# Editing an antibody Fv against a Sphingomonas PAS fold-3 protein

The target is a PAS fold-3 domain-containing protein from Sphingomonas, possibly just one domain of it.

Target sequence: MSHVPISCSGRAMPISATRVGAWQCDLATERLLWSDGVYDLFDLPRGSPVDREMAVDLYDPDSRAEMERLRARAIRDRTGFSVDALIWSAVGVDRWIRITARVECDRGRPVRLCGSKQDVTLEHLLWGGARAVAEGRYC

Starting Fv, numbered sequentially along each chain: VH: EVQLVESGGGLVQPGGSLRLSCAASGFTFSKSVMSWVRQAPGKGLEWVSVILLFGFINYADSVKGRFTISRHNSKNTLYLQMNSLRAEDTAVYYCARTHGGKGVWGQGTTVTVSS VL: DIVMTQSPSFLSASVGDRVTITCRASQGVYDDLLAWYQQKPGKAPKLLIYAASNLQSGVPSRFSGSGSGTEFTLTISSLQPEDFATYYCQQTGSNGVATFGQGTKLEIK

In silico complex, binder last:
Amino acid sequence: MSHVPISCSGRAMPISATRVGAWQCDLATERLLWSDGVYDLFDLPRGSPVDREMAVDLYDPDSRAEMERLRARAIRDRTGFSVDALIWSAVGVDRWIRITARVECDRGRPVRLCGSKQDVTLEHLLWGGARAVAEGRYC
Amino acid sequence: EVQLVESGGGLVQPGGSLRLSCAASGFTFSKSVMSWVRQAPGKGLEWVSVILLFGFINYADSVKGRFTISRHNSKNTLYLQMNSLRAEDTAVYYCARTHGGKGVWGQGTTVTVSS
Amino acid sequence: DIVMTQSPSFLSASVGDRVTITCRASQGVYDDLLAWYQQKPGKAPKLLIYAASNLQSGVPSRFSGSGSGTEFTLTISSLQPEDFATYYCQQTGSNGVATFGQGTKLEIK
Repeated sequence: MSHVPISCSGRAMPISATRVGAWQCDLATERLLWSDGVYDLFDLPRGSPVDREMAVDLYDPDSRAEMERLRARAIRDRTGFSVDALIWSAVGVDRWIRITARVECDRGRPVRLCGSKQDVTLEHLLWGGARAVAEGRYC
Repeated sequence: EVQLVESGGGLVQPGGSLRLSCAASGFTFSKSVMSWVRQAPGKGLEWVSVILLFGFINYADSVKGRFTISRHNSKNTLYLQMNSLRAEDTAVYYCARTHGGKGVWGQGTTVTVSS
Repeated sequence: DIVMTQSPSFLSASVGDRVTITCRASQGVYDDLLAWYQQKPGKAPKLLIYAASNLQSGVPSRFSGSGSGTEFTLTISSLQPEDFATYYCQQTGSNGVATFGQGTKLEIK
């Protein structure tokens, strides 16, 4: 089994845990890197090519809108965010995922987003989940 | 109101070919998981093929290499190209939206493979 | 390959009875993606229950599903005349590959 090493702010993220994993997005190209756990969240074959437009199409429209708003603010302000979002996997399974994101900068300029995604569906069934949170500046 | 209407069934000789069509309406076709399921006379249900989001496809072993599932999103149409047909392919073929394991089915079209 | 086995294969019952049908999988069903379908003669199958326990919209509340892993149950709490049909369970895997049980025919006593 091959693993995709993902780091966020110089730290290695878990890469082989089921339904939890690490991700990066290059801000210039919008190229995604996903660990196996992120592919598993979306029921996609591990390592399959995914562009960002394909990925966001799997989000519930209200969740997508909230996530995109927080993402845009985080990039502008060089901060981070955490949000729970509803997705539909490639086989159409509803899942709640918790997205965390941090902005990585090069010489003060945002160049990449990175973070984690994890399955929080059970948490939503029991407790309603966490609300979106803006995080402080990272660079 | 999901509606699925299959067509293209008929009588065909062993070794022949047939293309089934399924006209879909009442949902966003391009963002749906679609399947073919068949039922031989007097028998239970048998899954045949699925086309997932982003075009990932799987087939039952009994039809691999002979059947091809495809879709035309602008026409809201699902297809099943059936080649090298055998007597055991005789069945009612159902088109289904099987998104998230939730199946909504059409009325079926009958394929009979007989010499 | 996951084999789905229903029991019983045939069931005779009276209007008003509580009926249960069991579906057993040869290995754990992915994410409990287990559906129950009702099929009447000459008709396409109709979805009753999805993801083991979720009632499909428009299906009477006398139908319920339960179970996880390898064992699943469909229950009809008070059988009605329109419930006489054949019932199938179906599992769906993470790659969309599916398998049906052999069916349970429910007849009026």

All structures and outcomes here are computed, and every statement about binding rests on a predicted score rather than a measurement.

## Step 1: VH K to E at position 102, VL N to Q at position 95

VH K102 in CDR-H3 has no lasting contact with the target, and VL N95 in CDR-L3 only grazes target V91. The variant scores far below the starting design. It has no reliable modelled placement, and this step cannot separate the charge reversal from the longer amide.

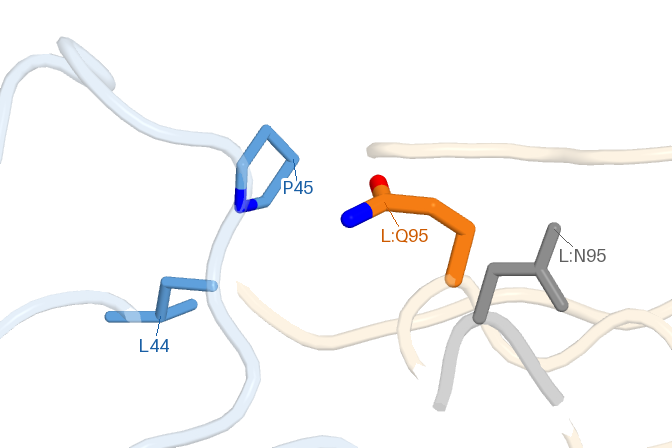
VL N to Q at position 95 near target L44 and P45, with the old side chain gray, the new one orange and the target's residues blue. The close-ups each come from a single predicted structure, whose polar contacts are dashed; the text goes by what most predictions agree on, which may be fewer bonds.

## Step 2: VL D to W at position 31

VL D31 in CDR-L1 forms salt bridges with target R19 and R95. The edit brings a large predicted loss, and the complex becomes too uncertain to read. A bulky, neutral indole probably cannot replace a carboxylate between two arginines.

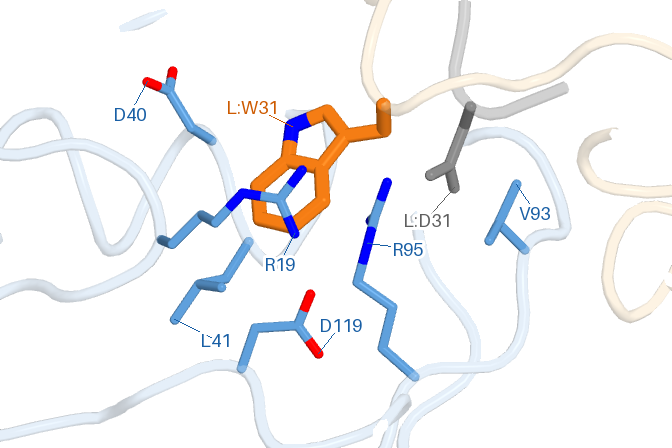
VL D to W at position 31, with target R19, D40, V93 and R95.

## Step 3: VH H to S at position 99, VH G to N at position 100

In CDR-H3, VH H99 rests against target G92, and VH G100 makes a backbone hydrogen bond with target V91. The pair is inferior by the score.

VH S99 hardly reaches G92, while VH N100 lies against target W88 and moves its backbone bond to G92. VH K31 gains contact with target D57, but VH L53 loses its backbone bond to target A90 and VL Y30 its packing against target D43. The shifted bonding may unsettle the fit, though neither edit can be singled out.

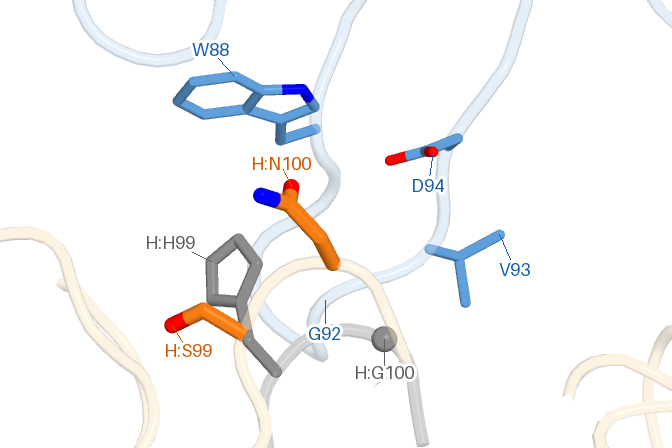
VH H to S at position 99 and G to N at position 100, with target W88, G92, V93 and D94.

## Step 4: VH G to Y at position 101, VL G to F at position 93

VH G101 holds no consistent target contact, and VL G93 just brushes target V91. With both made aromatic, the design scores far below the starting one and cannot be placed with confidence. Either CDR3 loop may need the flexibility or small size of glycine.

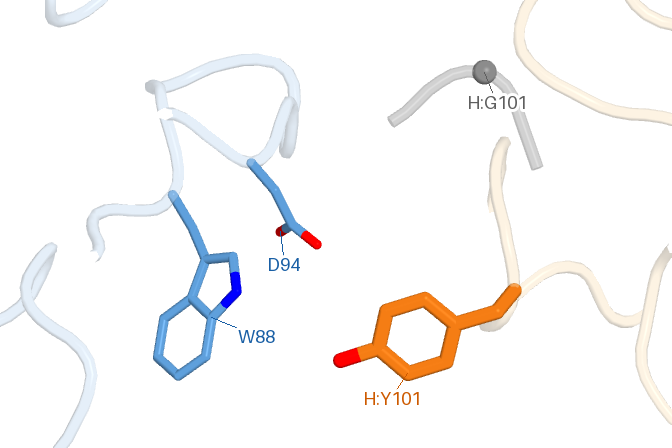
VH G to Y at position 101, laid onto the earlier design's pose, with target W88 and D94.

## Step 5: VL L to F at position 33

VL L33 in CDR-L1 makes a hydrophobic contact with target V93. A large predicted loss follows the edit, with no dependable model of the complex. Both side chains are nonpolar, so the likely problem is the shape of the larger, rigid ring.

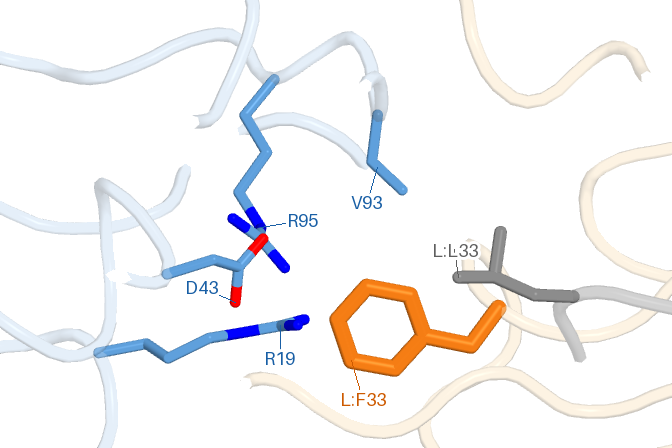
VL L to F at position 33, with target R19, D43, V93 and R95.

## Step 6: VH K to H at position 31, VH L to Y at position 53

VH K31 in CDR-H1 forms a salt bridge with target D57. VH L53 in CDR-H2 sits against target A90 and shares a backbone hydrogen bond with it. The variant scores below the starting design, and its placement is uncertain. A mostly neutral histidine could weaken the charge pair, or tyrosine could crowd A90.

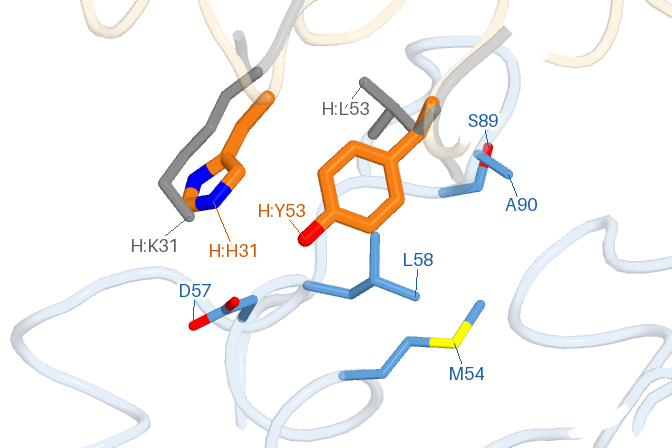
VH K to H at position 31 and L to Y at position 53, with target M54, D57, L58 and A90.

## Step 7: VH S to K at position 30, VH F to V at position 54

VH S30 in CDR-H1 makes no regular contact, while VH F54 in CDR-H2 lies against target L44, M54 and L58. The result is a predicted gain, and both edits are carried forward in the best design so far.

VH K30 also stays clear of the target. VH V54 keeps M54 and L58 but gives up L44. VH L53 now reaches target L58, and VH K31 adds a hydrogen bond to the backbone of target D57. A smaller residue at 54 may let its neighbours settle closer, although this step does not isolate it.

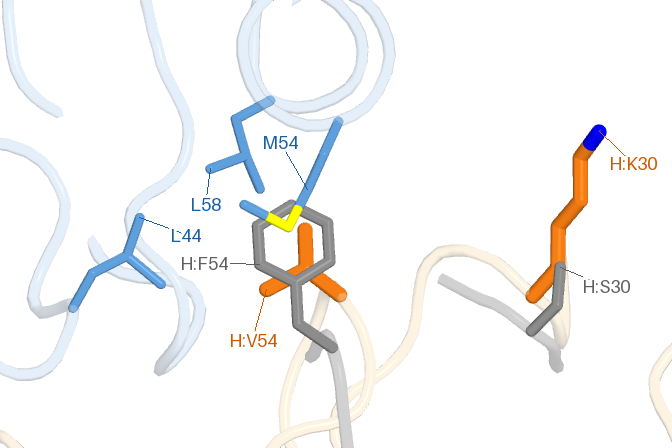
VH S to K at position 30 and F to V at position 54, with target L44, M54 and L58.

## Step 8: VH F to S at position 56, VL D to W at position 31

VH F56 in CDR-H2 covers target L44 and P45, and VL D31 bridges target R19 and R95. By the score, this variant is far inferior to the best design so far, and it yields no trustworthy pose. The tryptophan alone gives a large predicted loss in step 2, so the effect of removing the VH ring remains unknown.

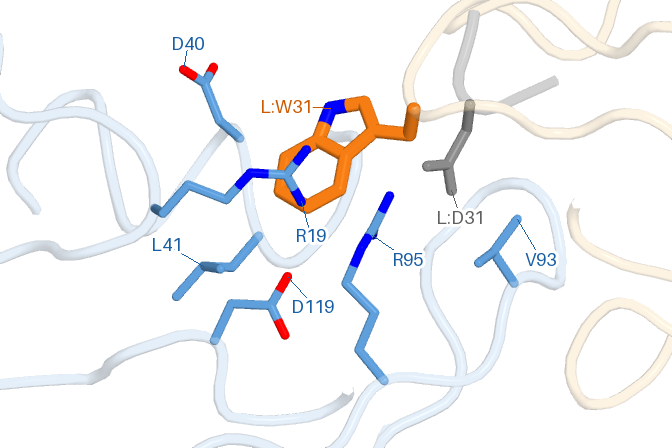
VL D to W at position 31, with target R19, D40, L41 and R95.

## Step 9: VL S to Y at position 94

VL S94 in CDR-L3 lightly touches target D43 and V91. Tyrosine scores below it.

The ring adds only a faint contact with target P45. VH L52 gains target A90, but VL Y30 trades its hydrogen bonds to target R19 and R95 for one to the backbone of target D40. Bulk at 94 seems to disturb the polar contacts of the neighbouring CDR-L1.

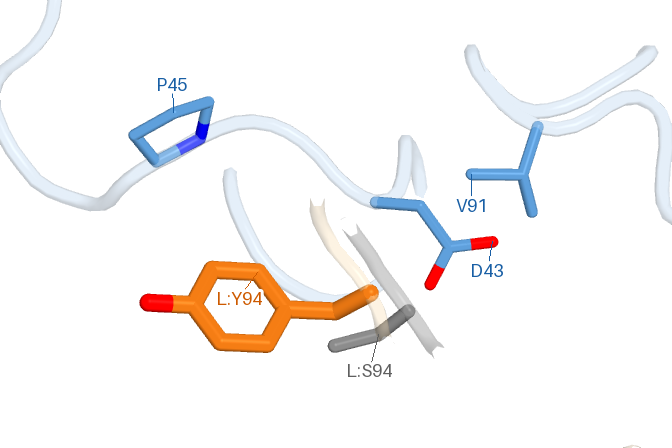
VL S to Y at position 94, with target D43, P45 and V91.

## Step 10: VH L to K at position 52

VH L52 in CDR-H2 leans on target V91. Lysine produces a large predicted loss and leaves the binding geometry unresolved. The edit probably puts a charge against a nonpolar surface with no partner to offset it.

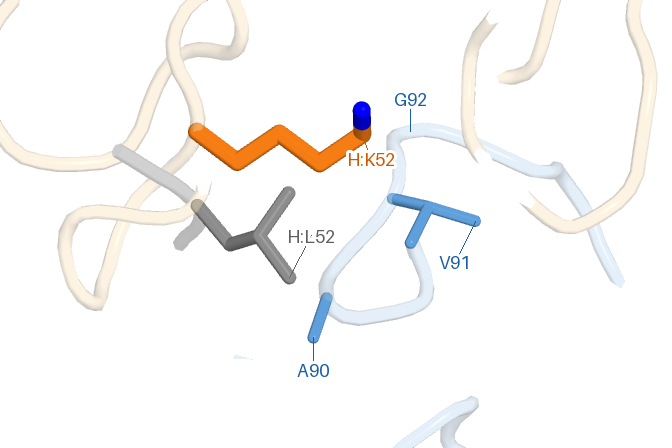
VH L to K at position 52, with target A90, V91 and G92.

## Step 11: VH G to I at position 100, VL S to H at position 94

VH G100 supplies the backbone bond to target V91, and VL S94 skims target D43 and V91. Together the edits score far below the best design so far.

VH I100 presses against target G92 and V93 but lacks the backbone bond. VL H94 makes only glancing contacts, and VL Y30 again loses its bonds to target R19 and R95. The changes echo steps 3 and 9, suggesting that both positions suit small residues, but their shares of the loss are unknown.

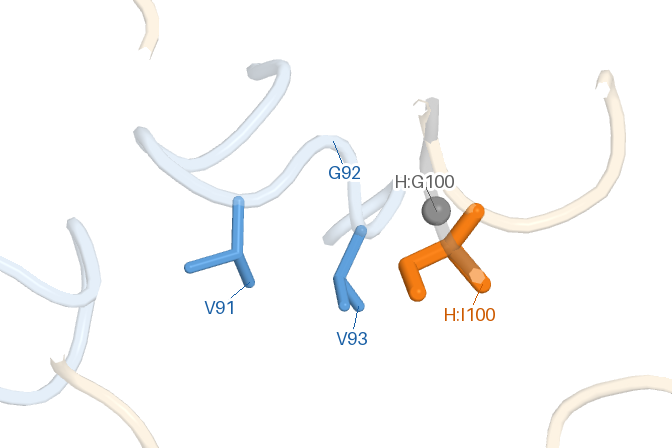
VH G to I at position 100, with target V91, G92 and V93.

## Step 12: VH V to G at position 54

VH V54 contacts target M54 and L58. Glycine scores above it and is carried forward in the best design so far.

VH G54 only grazes target M54, while VH L52 gains contact with target A90. Predictions have now improved twice as this side chain shrinks. Less bulk, or a freer backbone, may let CDR-H2 seat its leucines better.

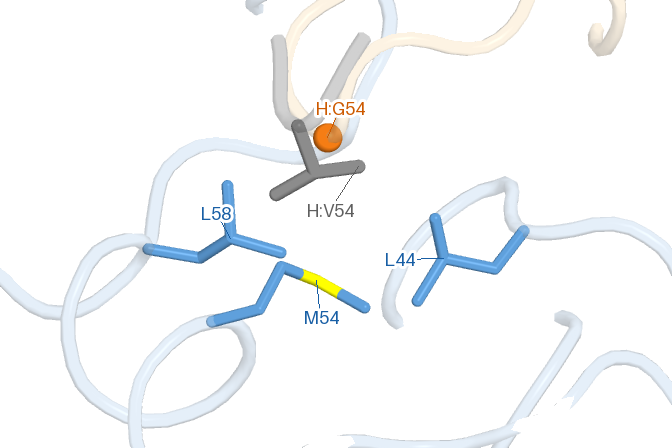
VH V to G at position 54, with target L44, M54 and L58.

## Step 13: VH K to E at position 102

VH K102, which has no persistent target contact, is now edited alone. The predicted loss is large, and no credible pose emerges. This edit could therefore account for step 1, leaving the effect of VL Q95 open. The contacts do not explain the result, though loop shape or longer-range electrostatics might.

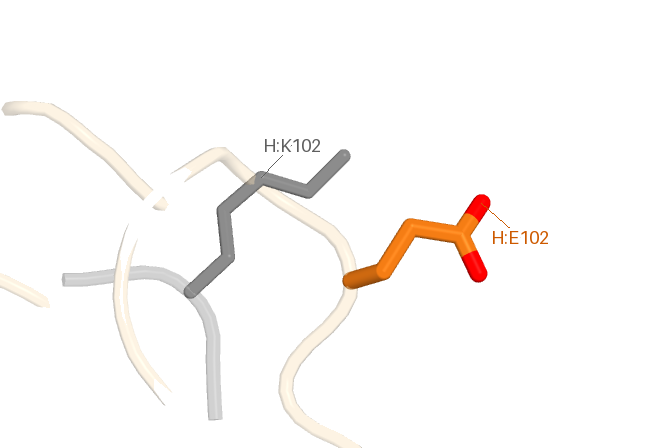
VH K to E at position 102, laid onto the earlier design's pose, with no target residue close enough to draw.

## Step 14: VH K to S at position 30

This edit returns VH K30, which does not engage the target, to its starting residue. The score is essentially unchanged, and the best design so far keeps its lysine. Serine makes no lasting contact either, which suggests that the gain in step 7 comes from position 54.

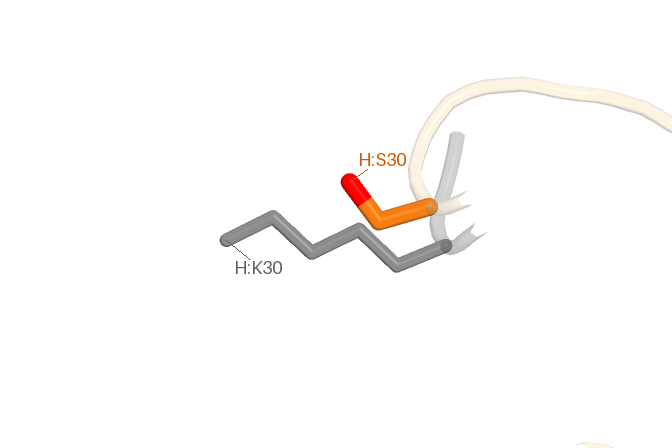
VH K to S at position 30, with no target residue close enough to draw.

## Step 15: VL Y to N at position 30

VL Y30 in CDR-L1 hydrogen-bonds to target R19, D43 and R95 and also lies against D43. Asparagine is far inferior by the score, and the Fv has no convincing placement. The amide can form hydrogen bonds but probably lacks the reach and surface of the tyrosine.

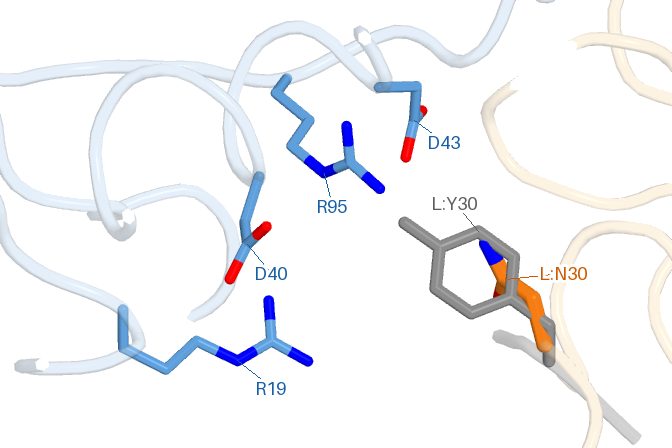
VL Y to N at position 30, with target R19, D40, D43 and R95.

## Step 16: VL Y to K at position 30

The same VL Y30, bonded to target R19, D43 and R95, becomes lysine. This variant scores far below the best design so far.

VL K30 forms a salt bridge with target D43, but VL D31 loses both of its own. VH F56 shifts from target P45 to M54, VL L33 gains target V91, and VL S94 settles against D43. One new charge pair apparently cannot replace the network, and a positive charge may sit poorly beside two arginines.

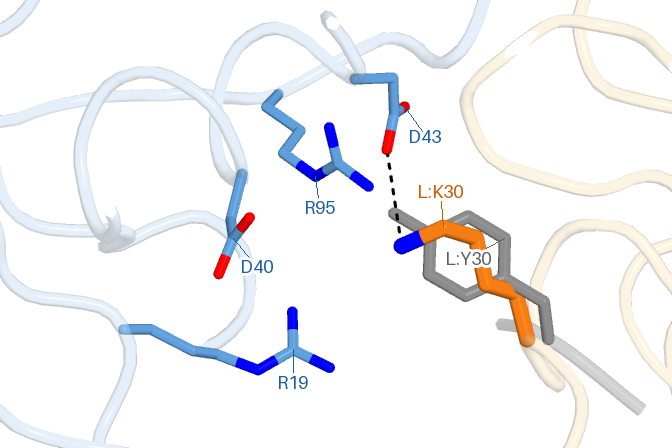
VL Y to K at position 30, with target R19, D40, D43 and R95.

## Step 17: VL G to F at position 93

VL G93, in marginal contact with target V91, is edited alone this time. The outcome is a large predicted loss.

The ring still only brushes V91. VH F56 moves from target P45 to M54, and VL Y30 stops packing against target D43. The added bulk seems to shift the interface without contributing to it, and could be enough to explain step 4.

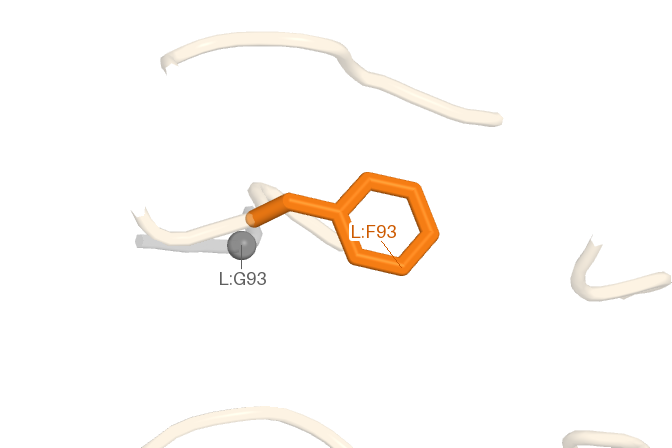
VL G to F at position 93, with no target residue close enough to draw.

## The final design: VH S to K at position 30, VH F to G at position 54

The best design overall comes from step 12. It scores far above the starting design, and its interface is predicted with moderate confidence.

Final Fv: VH: EVQLVESGGGLVQPGGSLRLSCAASGFTFKKSVMSWVRQAPGKGLEWVSVILLGGFINYADSVKGRFTISRHNSKNTLYLQMNSLRAEDTAVYYCARTHGGKGVWGQGTTVTVSS VL: DIVMTQSPSFLSASVGDRVTITCRASQGVYDDLLAWYQQKPGKAPKLLIYAASNLQSGVPSRFSGSGSGTEFTLTISSLQPEDFATYYCQQTGSNGVATFGQGTKLEIK

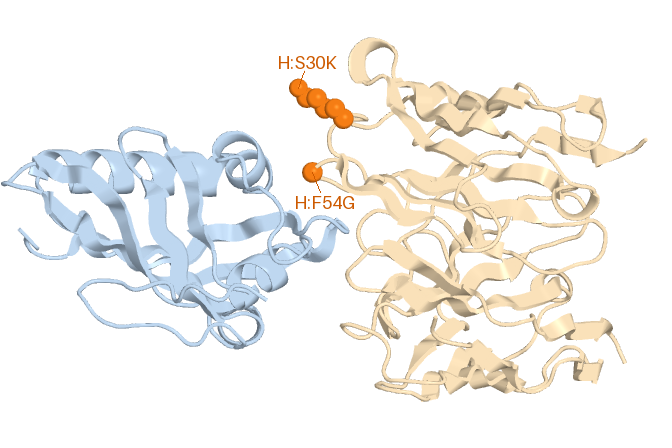
The whole final complex, with the target pale blue, the binder pale orange and the side chains that differ from the start as orange spheres.

## What this target wants from a binder

The predictions favor a close, nonpolar fit around target A90 to V93. VH V33, L52 and L53 and VL L33 supply it, with VH H99 against G92 and backbone bonds from VH L53 to A90 and VH G100 to V91. Aliphatic side chains appear to suit this patch, whereas lysine at VH 52 and phenylalanine at VL 33 bring large predicted losses.

At target R19, D43 and R95, the predictions favor tyrosine at VL 30 beside an acidic residue at VL 31. Every replacement tried at either position scores far lower.

At VH 54, facing target M54 and L58, they favor glycine. VH F56 covers target L44, P45 and S48, though it is never edited alone. VH 30 accepts serine or lysine, and the starting salt bridge from VH K31 to target D57 is not among the final contacts.

The predictions disfavor bulk at VL 93 and 94, glutamate at VH 102 and, on evidence from paired edits only, a side chain at VH 100. They favor keeping the existing network intact over adding a contact that disturbs it.